Design review of a minibinder against a Naegleria 2Fe-2S ferredoxin-type protein

The target is a 2Fe-2S ferredoxin-type domain-containing protein from Naegleria, possibly a single domain of it: MSQLKTVLIKTSLKTLQVPVGSNLRQVLLENDIPLYNGNTQTFNCGGRGVCGTCAVQVKSNVDGGLSNTKLMKRTLGEEIRLKLPPHDLNQDIRLACQCTVEEDIEVQKFDGVCGHKYEKKVW

The starting design is a 64-residue minibinder: QSIEDLSKKELLEIIEDMYKDIKDMIKNFLEKNKEPSKDTLKDVIEDAGFNDKAFKKAIRELQQ

Co-folded model of the target and the binder:
């Protein structure tokens, strides 16, 4: 009768099926995706949206890239933090801890403590 | 709510709080990891800009 709706999170490492509304940081960590580069694995803000170390590239994987702008809306704190160094909003960057997954997405992680070295993918 | 809805004072307060939290986080990391690698220090301080000079510059460059 009532079933949890799920969405897909595609990464180069594996595809996750998670409940709609899942916190991206949480489900990546729970599924052994190496979200944090280097020492930020043990040194980060724990999902408060402050340090920027959970930054990933997120693109919609629904209808050839169409997205509901309301579905993937940034929190105010995320919006402010991503305007500070070293992030570049033109790279479709999201803070995973501030991202509520409401649709199928693809996620990529760039090098650097804040995923900010866009010339090199870690995954 | 968007950044454009904030007064200059409100935006600065949020940024200063973020900056303080980042500084506290780095301080705690250094206290727990007495010998961080040189690569980690370079990435945090120089490449990512987690230092006082870079934060003050970023604050000045934001539209206030």
């Amino acid at each position: 009768m009532s079933q949890l709706k799920t969405v897909l999170i595609k990464t180069s490492l594996k595809t996750l099926q998670v409940p709609v509304g899942s916190n991206l940081r949480q489900v990546l960590l729970e599924n052994d995706i190496p979200l944090y580069n280097g020492n930020t694995q043990t040194f980060n803000c724990g999902g408060r949206g402050v340090c920027g170390t959970c930054a990933v590239q997120v693109k919609s994987n629904v209808d050839g890239g169409l997205s509901n702008t309301k579905l993937m809306k940034r929190t105010l704190g995320e919006e402010i933090r991503l305007k500070l160094p070293p992030h570049d909003l033109n790279q479709d960057i999201r803070l995973a801890c501030q991202c509520t997954v409401e649709e199928d997405i693809e996620v990529q992680k760039f090098d650097g403590v804040c995923g900010h070295k866009y010339e090199k993918k870690v995954w | 709510q968007s950044i454009e809805d904030l007064s200059k004072k409100e935006l600065l307060e949020i940024i200063e709080d973020m900056y303080k939290d980042i500084k506290d986080m780095i301080k705690n990391f250094l206290e727990k990891n007495k010998e961080p690698s040189k690569d980690t220090l370079k990435d945090v301080i120089e490449d990512a800009g987690f230092n006082d000079k870079a934060f003050k510059k970023a604050i000045r460059e934001l539209q206030q």

The site combines a helical stretch of the target, carrying L76, E79, I80, R81 and K83, with loops that include F43, R48, V50, C51, P85, P86, V113 and C114. The binder's N-terminal loop and the beginning of its first helix lie against the helical stretch. The rest of that helix runs past the target's V50 and F43, while the second helix faces the two prolines and the loop around V113.

All structures and binding outcomes here are computed predictions, not measurements. Each mutant is built on the best design so far, called the reference, and compared with it. Changes always name binder residues.

The predicted outcome for I3N, set against the reference, is a large loss. I3 sits in the binder's N-terminal loop and rests against the target's E79, I80 and K83. The mutant has no reliable modelled pose, so its contacts cannot be read. Isoleucine can cover both I80 and the hydrocarbon stems of the charged residues around it, and a small polar amide probably makes a poor substitute.

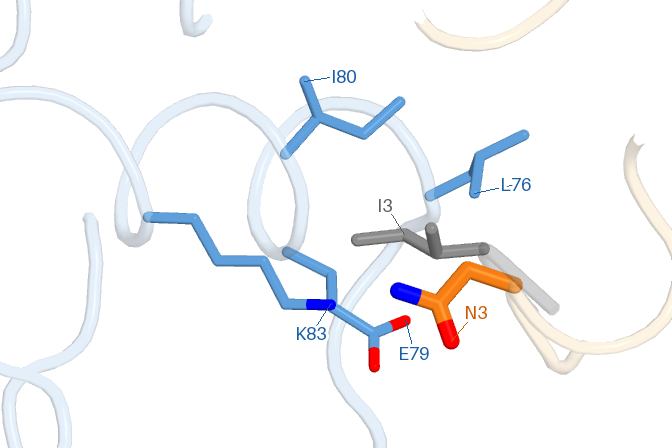
I3N beside target L76, E79, I80 and K83, with the old side chain in gray, the new one in orange and target residues in blue. The close-ups each come from a single predicted structure, whose polar contacts are dashed; a bond that most other predictions lack is treated as absent in the text.

Following I3Q, A48L and A58I, the target is expected to be bound far worse than by the reference. Position 3 again turns polar, while the second helix gains bulk where its alanines meet target prolines, A48 at P86 and A58 at P85. The model cannot place this mutant with confidence. Crowding at the prolines is possible, but the I3N result suggests that losing the isoleucine could be enough by itself.

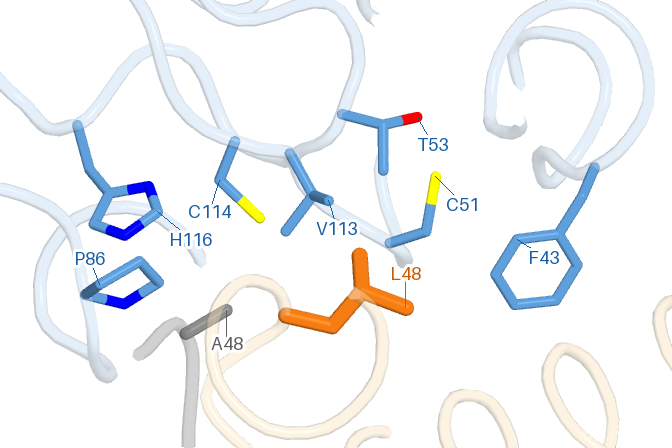
A48L, laid onto the earlier design's pose, with target residues including F43, P86, V113 and C114.

I14L pushes predicted binding downward. In the reference, I14 joins its first-helix neighbours L11, I15 and M18 around the target's I80. No dependable pose emerges with leucine. The two side chains have the same size and similar hydrophobicity but branch at different carbons, so the likely lesson is that shape matters in this cluster.

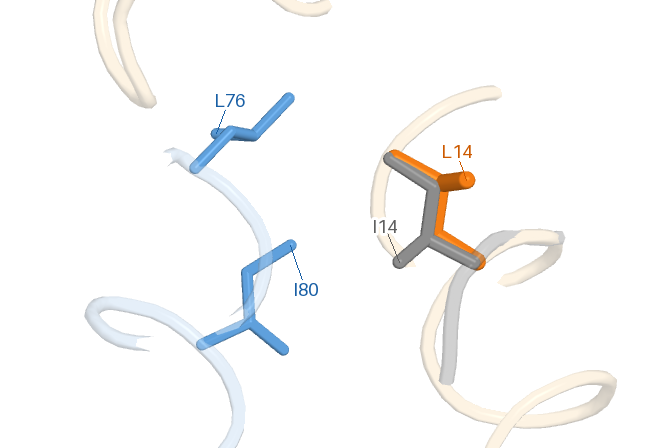
I14L with target L76 and I80.

With F50L included, the binder is predicted to underperform the reference. The binder's F50, on the second helix, lies against the target's C114, and the mutant's placement is uncertain. Leucine keeps the position nonpolar, but it is shorter and forks close to the backbone, which may leave it unable to reach the target loops here.

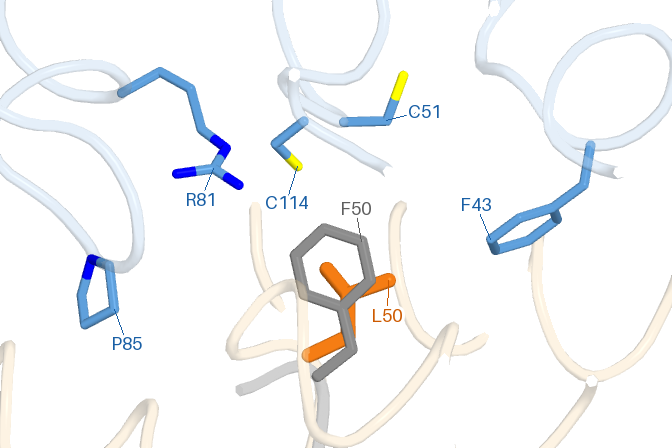
F50L with target residues including C51, R81, P85 and C114.

For Q1Y together with D43A, the computed outcome is a large loss. The binder's terminal Q1 touches the target's L76. Its D43, on the second helix, lies against the target's V113, hydrogen bonds to that residue's backbone and forms a salt bridge with the target's K117. Alanine can make neither polar interaction, which is a plausible cause. Without a trustworthy pose or separate mutants, however, the new tyrosine cannot be excluded.

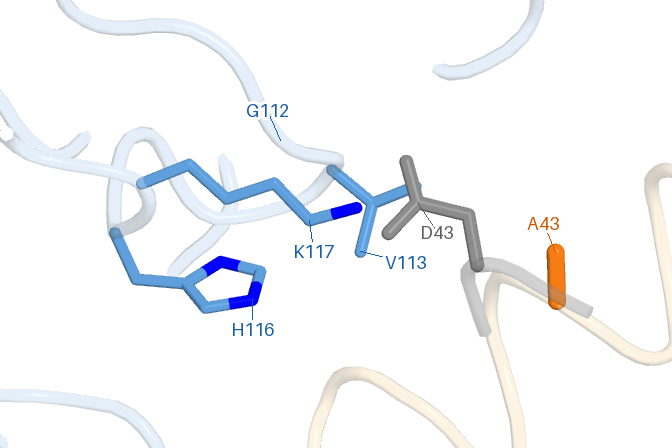
D43A with target G112, V113, H116 and K117.

After L6A, the target should be bound worse than by the reference, according to the model. L6, in the N-terminal loop, makes a hydrophobic contact with the target's L76. The mutant does not settle into a clear pose. A methyl group presumably falls short of L76 and leaves this end of the binder less well supported.

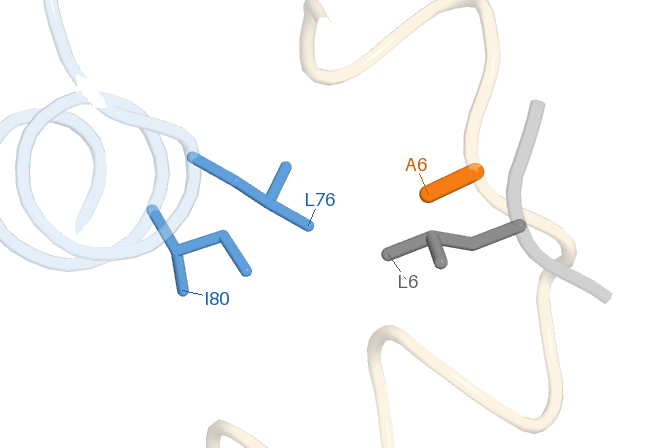
L6A with target L76 and I80.

Together, D21E and N28S move predicted binding upward. On the first helix, E21 keeps the salt bridge to the target's R48 and the contact with its V50 that D21 makes. Further along, N28 has no steady partner and S28 only grazes the target's F43. Elsewhere, the binder's D43 gains a hydrogen bond to target H116 and its V44 meets target V113, while its M25 leaves target F43. The longer glutamate may reach the arginine more comfortably, and it generally suits a helix better than aspartate, but neither change is isolated. Both are carried forward in the new reference.

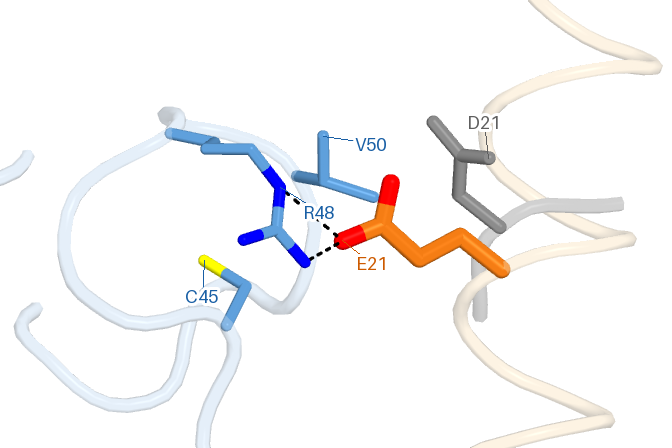
D21E with target C45, R48 and V50.

As long as E35N, F50M and N51Q are included, the binder is expected to outbind the reference by a wide margin. Loop position 35 has no lasting target contact before or after. On the second helix, M50 rests on the target's P86, whereas F50 lies on its C114. The binder's N51 has no steady partner, but Q51, longer by a methylene, lies against the target's C51 and hydrogen bonds to both its backbone and the target's R81.

The pose also shifts. The binder's M25 and I26 come onto target F43, and its D43 hydrogen bonds to target N39. In exchange, the binder's M18, F29 and K32 give up target G77, N39 and F43, respectively. Glutamine's reach and methionine's flexible, unbranched chain plausibly allow a better seating, which would also fit the earlier result with leucine at 50. The credit belongs to the set, and all three changes enter the reference.

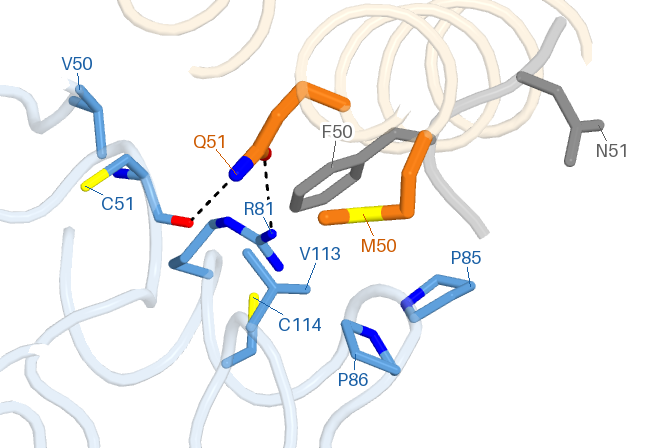
F50M and N51Q with target residues including C51, R81, P86 and C114.

The modelled result for L6V with F29L is a large loss against the reference. V6 still touches the target's L76, and L29, on the first helix, still touches its F43. The differences lie nearby: the binder's M25 and I26 both come off target F43, and its M18 trades target R81 for G77. The ring of F29 may help organize the packing around F43, though the shorter valine at the other end could also contribute.

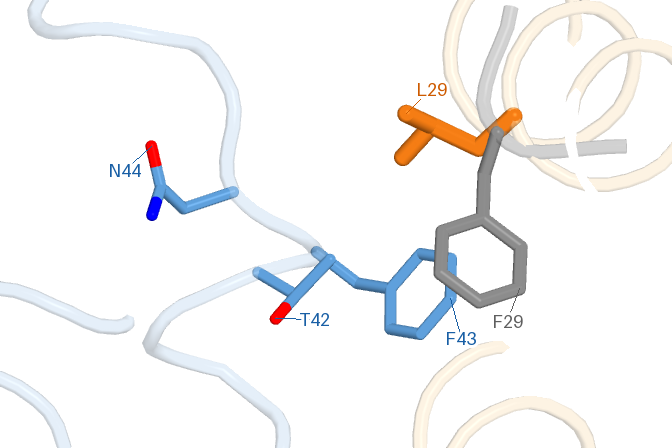
F29L with target T42, F43 and N44.

Following I22L and D47T, the target is predicted to be bound about as well as by the reference. On the first helix, I22 touches the target's V50 and C51, and L22 keeps only C51. On the second, T47 lies against the target's F43 and V113 just as D47 does. The binder's Q51 loses its hydrogen bond to target R81. The charge at 47 appears dispensable, although opposing effects of the two changes could be cancelling. Neither is kept.

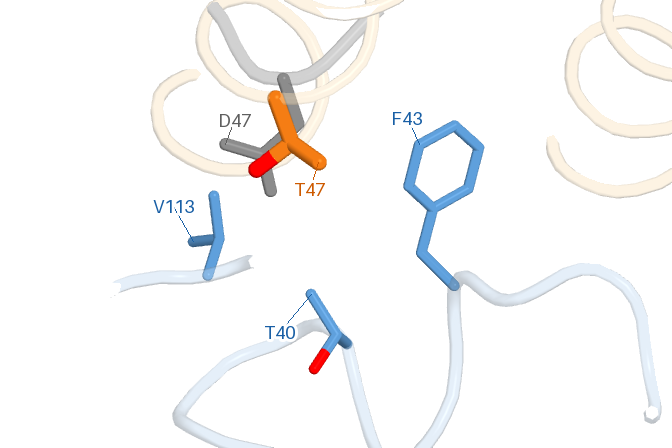
D47T with target T40, F43 and V113.

S2D combined with A54R drives predicted binding sharply downward. The binder's S2, in the N-terminal loop, brushes the target's L76 and E79, and its A54, on the second helix, sits against the target's P85. No convincing pose is found for the mutant. Aspartate would bring a negative charge near E79, and arginine would put a long charged chain where a methyl group meets a proline ring. Either could be responsible.

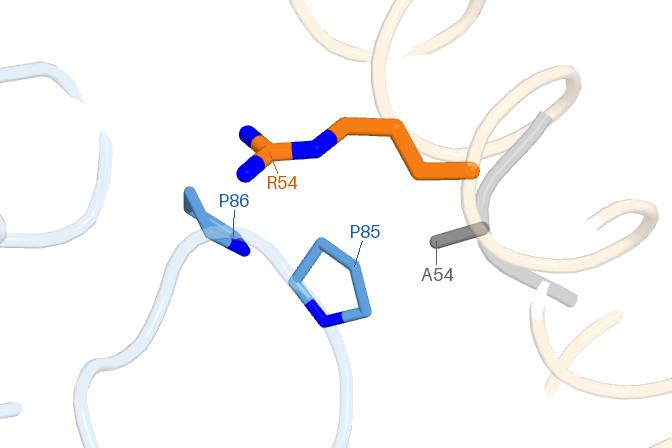
A54R with target P85 and P86.

Carrying M25F, the binder is expected to fall far short of the reference. M25, on the first helix, nestles among the target's F43, N44, C45 and C51. With phenylalanine, the binder's position becomes uncertain. Since this change is made alone, the sensitivity belongs to position 25. Methionine can probably bend to follow the target's loop in a way that a broad, rigid ring cannot.

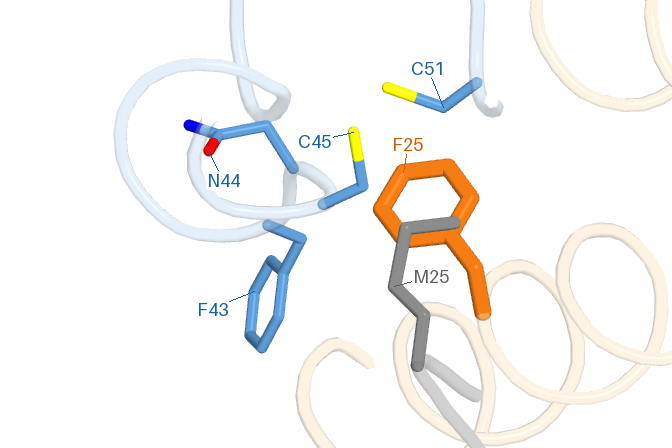
M25F with target F43, N44, C45 and C51.

The predicted outcome for E21R, I26V and F55L is a large loss relative to the reference. The binder's E21 pairs with target R48, its I26 touches target F43, and its F55, on the second helix, lies against target R81 and L84. The mutant yields no pose firm enough to interpret. Turning a salt bridge into a meeting of arginines is the most obvious suspect, but the other changes both shrink hydrophobic side chains at the interface and may share the cost.

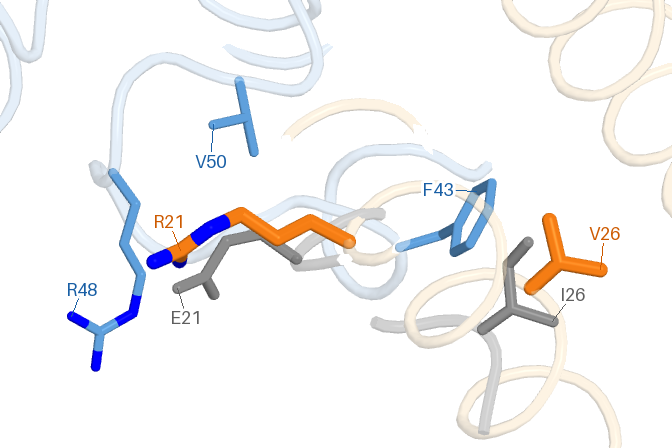
E21R and I26V with target F43, R48 and V50.

After D47Y, the model expects the target to be bound better than by the reference. The binder's D47 touches the target's F43 and V113. Y47 keeps both, extends to the target's C51 and C114, and hydrogen bonds to the backbone of C51. The binder's Q51 loses its own bond to that backbone, and its D43 loses the bond to target N39. Meanwhile, its F29 gains target T40 and T42, and its M18 moves from target R81 to G77. Tyrosine seems to fill a largely nonpolar space and reach a backbone partner beyond the range of aspartate or threonine. Y47 becomes part of the reference.

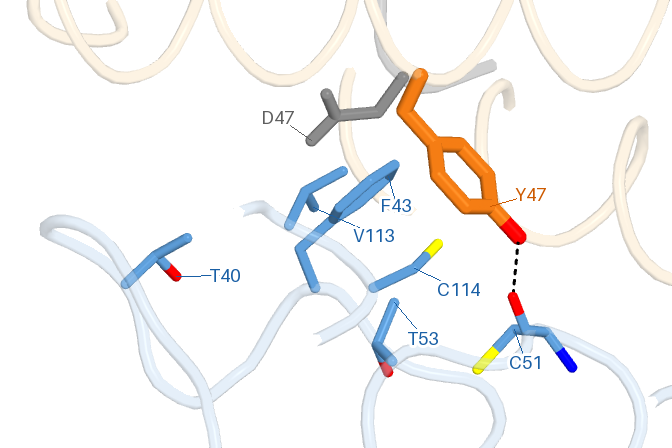
D47Y with target residues including F43, C51, V113 and C114.

L6V, Q51Y and F55Q together send predicted binding far downward. V6 again stays on the target's L76. The binder's Q51 hydrogen bonds to target R81 and its F55 rests on target L84, whereas neither Y51 nor Q55 finds a steady partner. The binder's T40 gains a hydrogen bond to target N39, and its F29 leaves target T40. Losing both a polar and a hydrophobic anchor on the second helix could explain the result. However, L6V appears in this mutant and in the earlier one with F29L, so it may contribute to both losses.

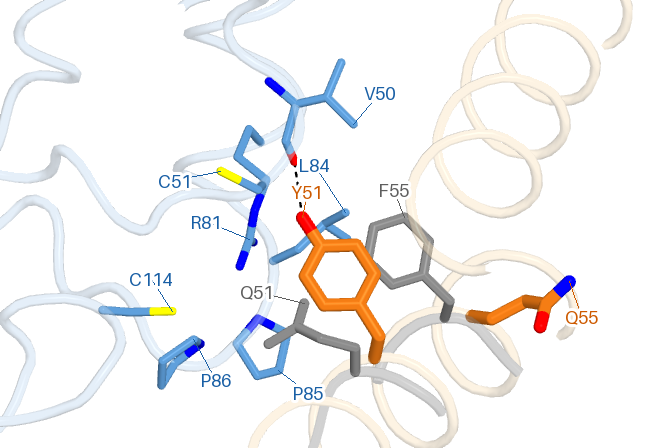
Q51Y and F55Q with target residues including C51, R81, L84 and P85.

With I3K in place, the binder is predicted to underperform the reference. I3 covers the target's E79, I80 and K83, while K3 only skims its L76 and E79 and forms no salt bridge. The binder's D43 picks up target V113 and its Y47 picks up target T53, evidently without compensating. As with asparagine, the likely problem is the loss of compact hydrophobic cover over I80.

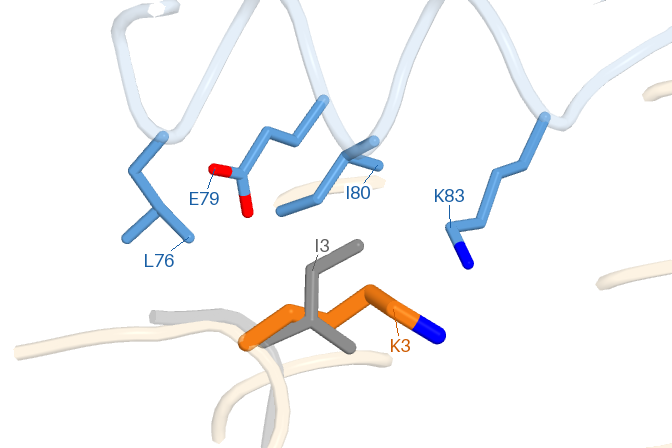
I3K with target L76, E79, I80 and K83.

The best design overall carries D21E, N28S, E35N, D47Y, F50M and N51Q. It has a confidently modelled interface and is predicted to bind far better than the start. Its sequence is: QSIEDLSKKELLEIIEDMYKEIKDMIKSFLEKNKNPSKDTLKDVIEYAGMQDKAFKKAIRELQQ

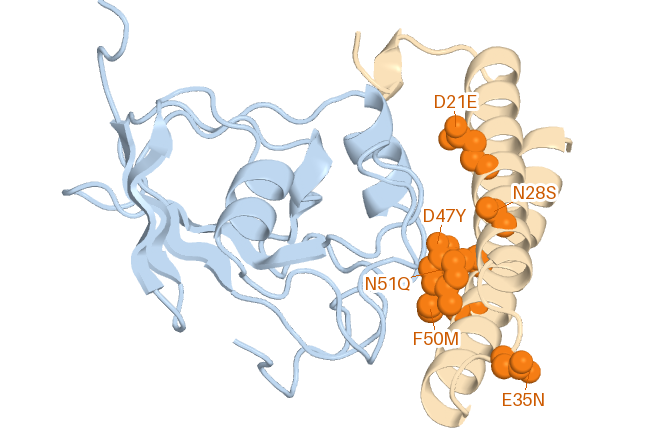
The final complex, with the target in pale blue, the binder in pale orange and the side chains that differ from the start as orange spheres.

The predictions favor a closely fitted hydrophobic cluster over the target's L76 and I80, supplied by the binder's I3, L6, L11, I14, I15 and M18. Polar residues at 3, alanine at 6 and even leucine at 14 are disfavored. Around the target's F43 and C51, they favor a flexible methionine over phenylalanine at binder position 25, and a tyrosine at 47 that both packs and reaches the backbone. These three-dimensional fits are supported by single changes.

The remaining preferences rest on combined changes and are less certain. The predictions favor an acid at binder position 21 facing target R48, glutamine at 51 facing target R81, and methionine at 50 against target P86. They also support keeping the binder's I26 and F29 on target F43, its F55 on target L84 and its small A54 against target P85. The things to avoid are positive charge opposite R48, added bulk against the target's prolines, and the assumption that one hydrophobic side chain can stand in for another.